The target is a thioredoxin domain protein from Cycloclasticus.

Target sequence: MQASQIGFNPLYAEDNPILEDISQLSGYAFLEFGAPWCEHCKAAQSAIEQTLKPLQFAHVKVYDGKGLALGRAFKVRRWPTLILLKDGVELARVVRPTSTAQVNALLSSMSAG

Starting minibinder: PKELKFTFEFEGKTVIVEAEEYVDGNEYSYKIDATYEGKVYPMQIIAIKNGDELTFEVMMVKKPNELQKRIAEEFIKFIKAQ

Backbone model:
């Protein structure tokens, strides 16, 4: 999946993934919706990077622009939205995080399974 | 999603504005692509309706150029006229 990188993904992919791509992810993964020009997205990157990089799960970073359906499928309204997935299924999300504490809150949804 | 399209003139040439509207409660999210001279200028605008009042949140680059400012202004004007 071209929009994916292990740990922290600094780049939006040129080819956005579709729902099928997301449903095929195994284990824990992070799905981030935003835009590279979005100020809130830029403001969140440090907290997201600091939290995600040491965890070493897939980080799928998706441009949620006009005509792109994946963000609508996940009911994304504001950027950035960072979603924790397990086996392609959403467990939790955070919107416009500004601190590592806010991003770390996603981790409480992880289970021993 | 509801599609919106209009045009305006900038420096004697046409800007084509295309947007998709997503509605949730009193919030109207617009994902916008404006085309000018073959280049696309994307942004997002959220209109929040409180009674008869509309307020707008514009998400674009931190230091927009004159065209980008004009696109946001024309879009807001278009929405208010609806």
């Amino acid at each position: 999946m071209q929009a994916s990188q292990i740990g922290f993904n600094p780049l939006y992919a040129e080819d956005n993934p579709i729902l099928e791509d997301i449903s095929q992810l195994s284990g824990y993964a992070f799905l981030e919706f935003g835009a590279p020009w979005c100020e809130h997205c830029k403001a969140a990157q440090s907290a997201i990077e600091q939290t995600l990089k040491p965890l070493q799960f897939a980080h799928v970073k998706v441009y949620d622009g006009k005509g792109l359906a994946l963000g609508r499928a996940f009911k994304v309204r504001r950027w950035p939205t960072l979603i924790l997935l397990k086996d392609g299924v959403e467990l939790a999300r955070v919107v416009r995080p500004t601190s590592t504490a806010q991003v770390n809150a996603l981790l409480s949804s992880m289970s021993a399974g | 999603p509801k599609e919106l399209k209009f045009t305006f003139e900038f420096e004697g040439k046409t800007v084509i504005v295309e947007a998709e509207e997503y509605v949730d409660g009193n919030e109207y999210s617009y994902k916008i692509d404006a085309t000018y001279e073959g280049k696309v200028y994307p942004m997002q605008i959220i209109a929040i309706k409180n009674g008869d009042e509309l307020t707008f949140e514009v998400m674009m680059v931190k230091k927009p150029n004159e065209l980008q400012k004009r696109i946001a202004e024309e879009f807001i004007k278009f929405i208010k006229a609806q």

All structures and binding outcomes here are computed predictions, not laboratory measurements.

If D33Y is made in the binder, is it worth keeping for predicted binding?

Result: No, predicted binding declines. Like Asp33, Tyr33 lies against target Lys66, and it adds a hydrogen bond to that residue's backbone. However, binder Lys31 loses contact with Lys66, so the ring may be crowding its neighbour.

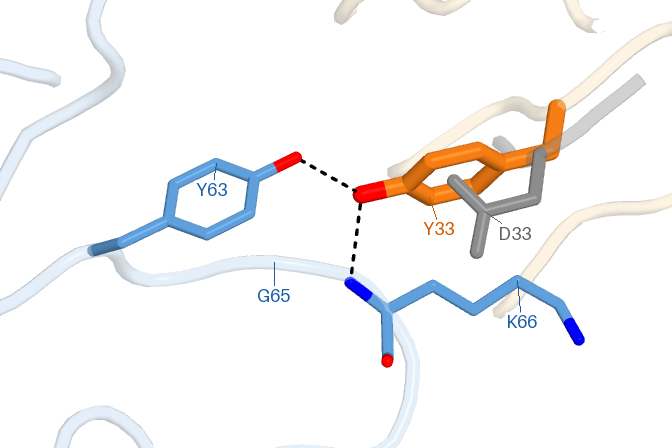
D33Y near target Tyr63, Gly65 and Lys66, with the old side chain gray, the new one orange and target residues blue. The close-ups each come from a single predicted structure, whose polar contacts are dashed; the description keeps to bonds found in a majority of the models.

Would an M59K variant be expected to beat the template, the best design so far?

Result: Probably not; it falls far short. Binder Met59 rests against target His40, but with lysine the complex has no reliable predicted arrangement. A positive charge may be unwelcome so near target Arg96.

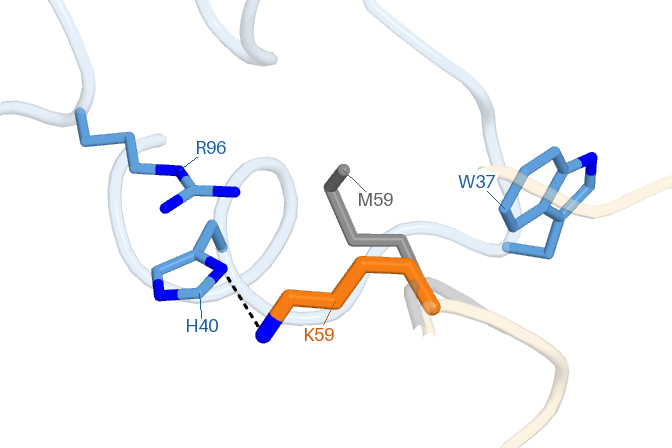
M59K with target Trp37, His40 and Arg96.

What happens to modelled affinity when I46D and K62Y are introduced together?

Result: It falls. Binder Ile46 leans on target Arg78, whereas Asp46 only grazes target Arg77 and Arg96, and binder Glu57 loses its salt bridge to Arg78. Tyr62 touches target Glu39 as the lysine did. The disruption around Arg78 is a plausible cause, though the two changes cannot be separated.

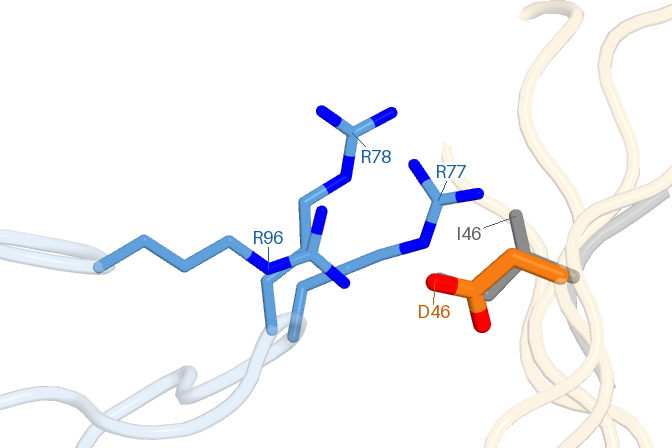
I46D with target Arg77, Arg78 and Arg96.

Is K62P worth adopting, as far as computed binding goes?

Result: Yes, computed binding improves, and this variant becomes the template. Lysine and proline both touch target Glu39 from a binder loop, so the contacts do not explain the gain. Proline may steady the loop by restricting its backbone.

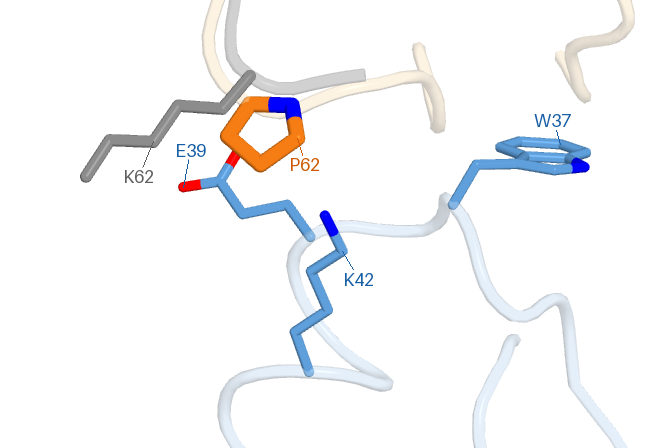
K62P with target Trp37, Glu39 and Lys42.

Would a variant with E27P and M60K outdo the template in predicted binding?

Result: Probably not; it fares far worse. The binder can no longer be placed with confidence. In the template, Glu27 forms salt bridges with target Arg77 and Arg78, and Met60 shares a backbone hydrogen bond with target Glu39. Proline removes a charge and may distort the third strand, but the lysine could also contribute.

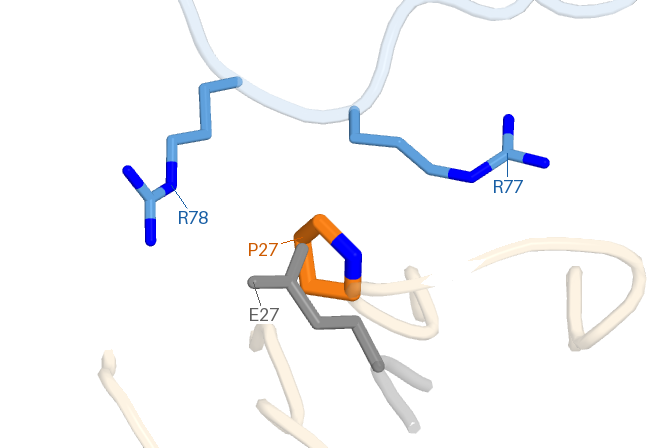
E27P with target Arg77 and Arg78.

How does computed affinity respond to M60L?

Result: It holds about steady, and the template keeps Met60. Both residues make the same backbone-to-backbone hydrogen bond with target Glu39, a contact that need not change when one hydrophobic side chain replaces another.

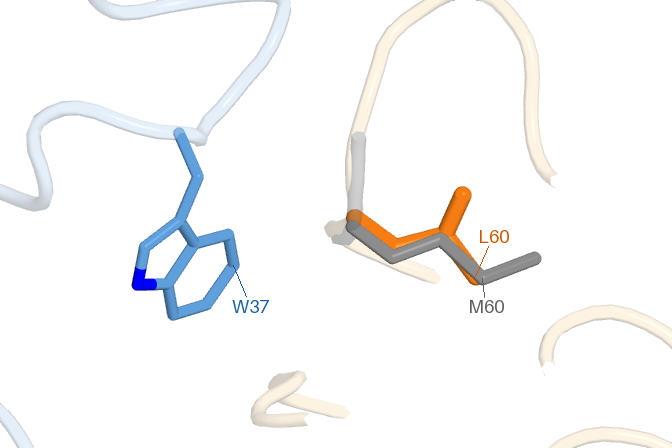
M60L beside target Trp37.

If E20D and E57S are made together, does predicted binding justify keeping them?

Result: No, it declines. Binder Asp20 retains the hydrogen bond to target Gly67's backbone and gains salt bridges with target Lys66 and Arg72. Ser57, however, gives up the bridges to target Arg78 and Arg96, and binder Lys31 loses its bond to target Asp64's backbone. These losses seem to outweigh the gains, even with new contacts elsewhere on target Lys66 and Arg77, but neither change is tested alone.

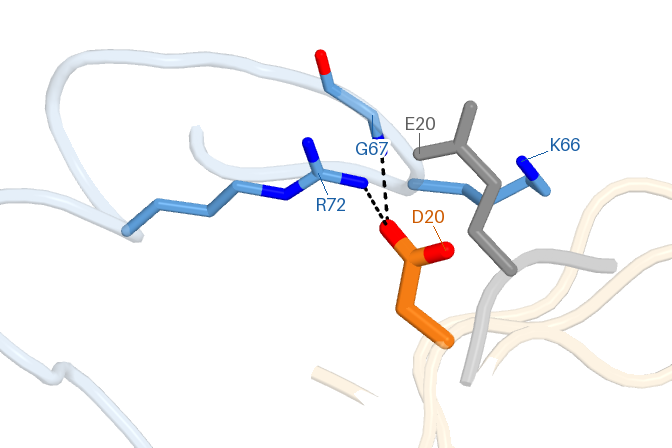
E20D with target Lys66, Gly67 and Arg72.

Is a D33H variant expected to bind better than the template?

Result: Probably not; it falls short. His33 still meets target Lys66, while binder Lys31 loses touch with target Gly65. As with tyrosine, a ring here may unsettle Lys31, and it removes a negative charge beside the target's lysine.

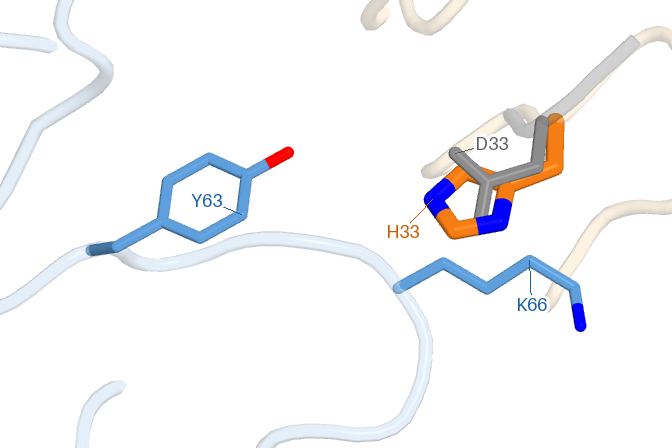
D33H with target Tyr63 and Lys66.

What does Q44L do to modelled affinity?

Result: It drops. Leucine preserves the contact with target Trp79 but cannot reproduce glutamine's hydrogen bond to the backbone of target Arg77. Binder Glu27 also loses its salt bridge to Arg77. This fourth-strand site appears to need a polar tip as well as bulk.

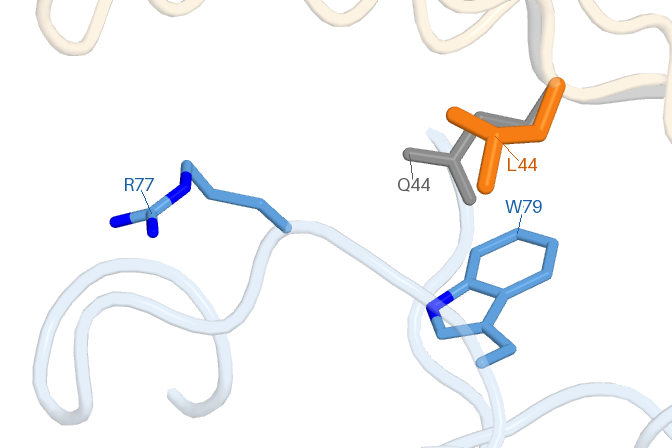
Q44L with target Arg77 and Trp79.

Judged by predicted binding, does M59E deserve a place?

Result: Yes, predicted binding improves, and Glu59 joins the template. Met59 simply lay against target Arg96. Glutamate forms a salt bridge with it, fits against target Cys38, His40 and Trp79, and hydrogen-bonds to the His40 side chain and the backbones of target Glu39 and His40.

Those last two residues begin a helix, where free backbone NH groups typically welcome a negative charge. That probably outweighs the costs: binder Pro1 leaves target Arg72, and binder Lys31 sits near that like charge while losing its bond to target Asp64's backbone.

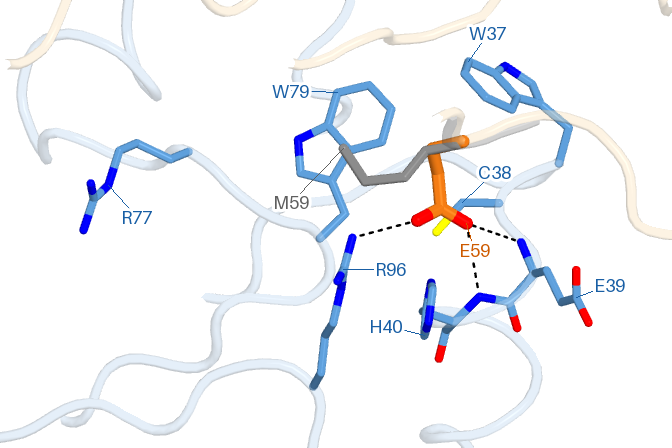
M59E with target residues including Cys38, Glu39, His40, Trp79 and Arg96.

Would K31Y combined with I46D surpass the template in computed binding?

Result: Probably not; it trails by a wide margin. Tyr31 gives up lysine's salt bridge with target Asp64 but hydrogen-bonds to target Arg72 and the backbones of target Val76 and Arg77. Asp46 gains a salt bridge with target Arg78. Meanwhile, binder Glu27 loses its own bridge to Arg78, and binder Asp24 no longer nestles against Arg77. New bonds may be coming at the expense of established ones.

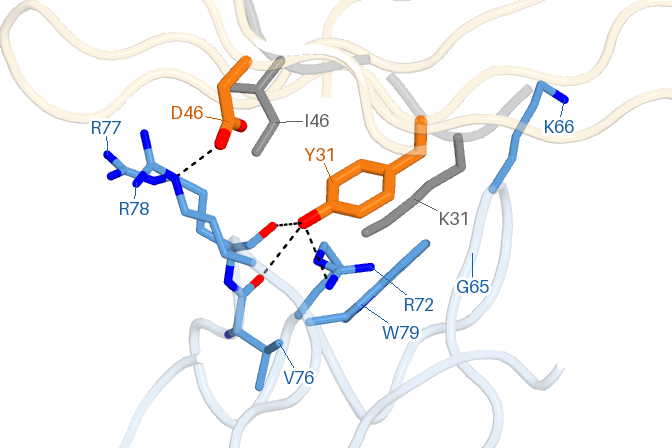
K31Y and I46D with target residues including Arg72, Val76, Arg77 and Arg78.

Where does predicted affinity go when V23Q and K31Y are paired?

Result: It rises, and both changes enter the template. Neither valine nor glutamine at binder position 23 makes lasting contact with the target. Tyr31 keeps lysine's contacts with target Gly65, Lys66 and Trp79, and trades the bridge to target Asp64 for hydrogen bonds to target Arg72 and the Val76 backbone.

Turning repulsion from Arg72 into a hydrogen bond is a likely benefit, although a contribution from Gln23 cannot be excluded. The comparison also suggests that Asp46 is the previous variant's liability.

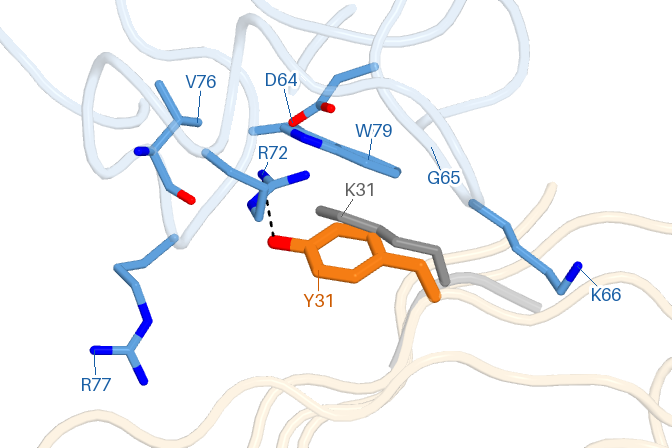
K31Y with target residues including Asp64, Arg72, Val76 and Trp79.

Are S29I and M60L together worth keeping for modelled binding?

Result: No, modelled binding weakens. Ile29 presses against target Arg77, which serine only brushes, while binder position 60 stays at the fringe of target Trp37 and Glu39. Since M60L was roughly neutral on an earlier template, suspicion falls on Ile29, but the contacts offer no clear reason.

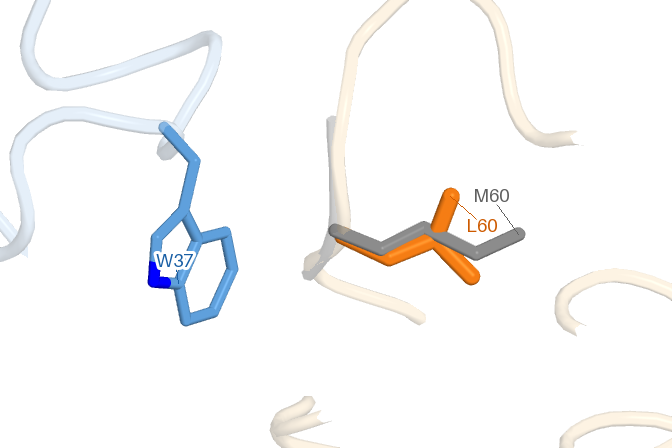
M60L next to target Trp37.

If an E59Y variant were built, would it be predicted to beat the template?

Result: Probably not; it comes out far behind. Tyr59 merely rests on target Arg96, forfeiting that salt bridge and the hydrogen bonds to target Glu39 and His40. Binder Glu57 loses its bridge to Arg96 too. A bulky, neutral ring seems a poor substitute for a carboxylate at the start of this helix.

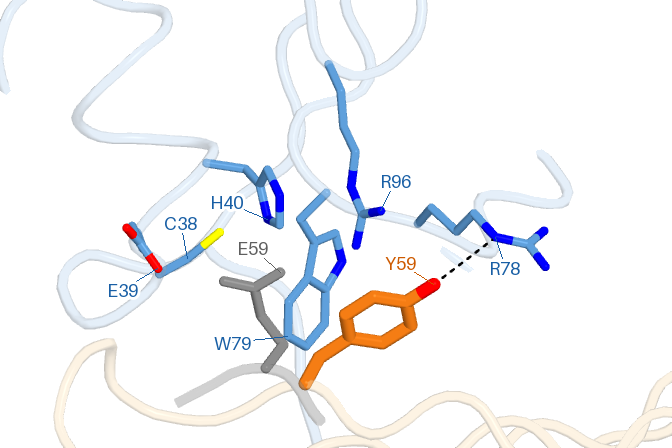
E59Y with target residues including Cys38, Glu39, His40 and Arg96.

What becomes of computed affinity with E57D?

Result: It falls. Asp57 keeps the salt bridges to target Arg78 and Arg96, and binder Pro62 gains contact with target Lys42, so the contacts leave the decline unexplained. Perhaps the shorter side chain reaches the arginines with poorer geometry.

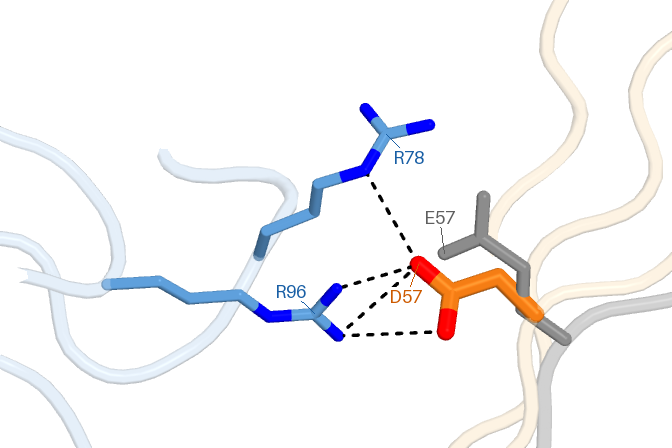
E57D with target Arg78 and Arg96.

Would adopting I46E pay off in predicted binding?

Result: No, predicted binding declines sharply. Glu46 touches target Arg77 as well as Arg78, yet forms a salt bridge with neither. Isoleucine probably suits the hydrocarbon stretch of Arg78, whereas an acid pays a price for shedding water there. That reading also fits both Asp46 variants.

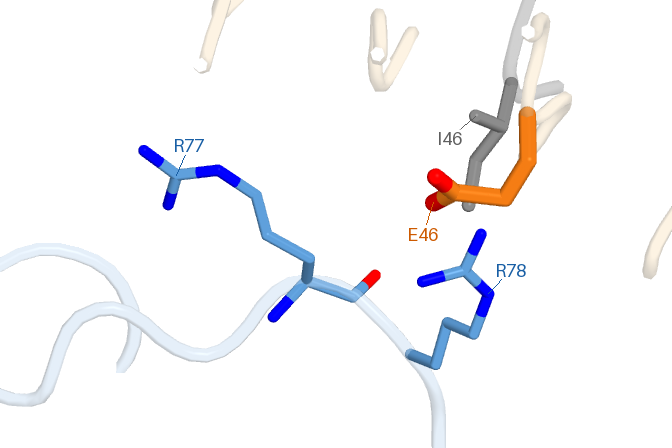
I46E with target Arg77 and Arg78.

The best design carries V23Q, K31Y, M59E and K62P. It is predicted to bind far better than the starting design, with a confidently modelled interface.

Final sequence: PKELKFTFEFEGKTVIVEAEEYQDGNEYSYYIDATYEGKVYPMQIIAIKNGDELTFEVEMVPKPNELQKRIAEEFIKFIKAQ

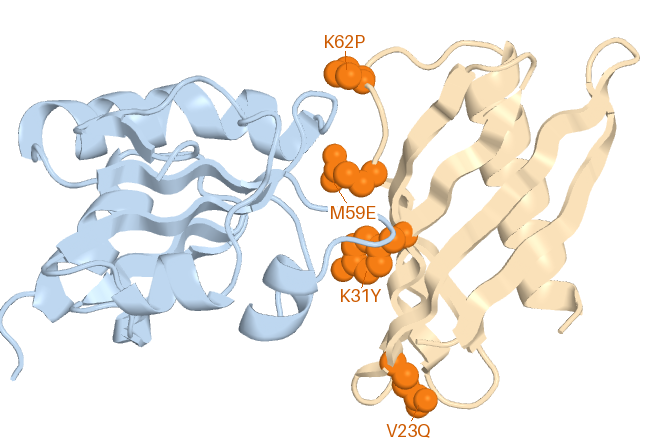
The final complex, with the target pale blue, the binder pale orange and side chains that differ from the start as orange spheres.

What, then, does this target want from a binder? The predictions favor glutamate at binder position 59, facing target Glu39, His40 and Arg96, and another at 57, reaching target Arg78 and Arg96. Against target Trp79, they favor side chains that both pack and hydrogen-bond: Gln44 and, probably, Tyr31. They also prefer hydrophobic Ile46, small acidic Asp33 and the loop's Pro62. Binder Glu20, Tyr22, Asp24 and Glu27 line the target's basic patch, and binder Pro42 covers target Trp37, though none of these is tested alone.

In the binder, the predictions discourage lysine or tyrosine at 59, rings at 33, leucine at 44, a shorter acid at 57 and acids at 46. Even on this arginine-rich surface, negative charge appears to help only where its position and reach fit.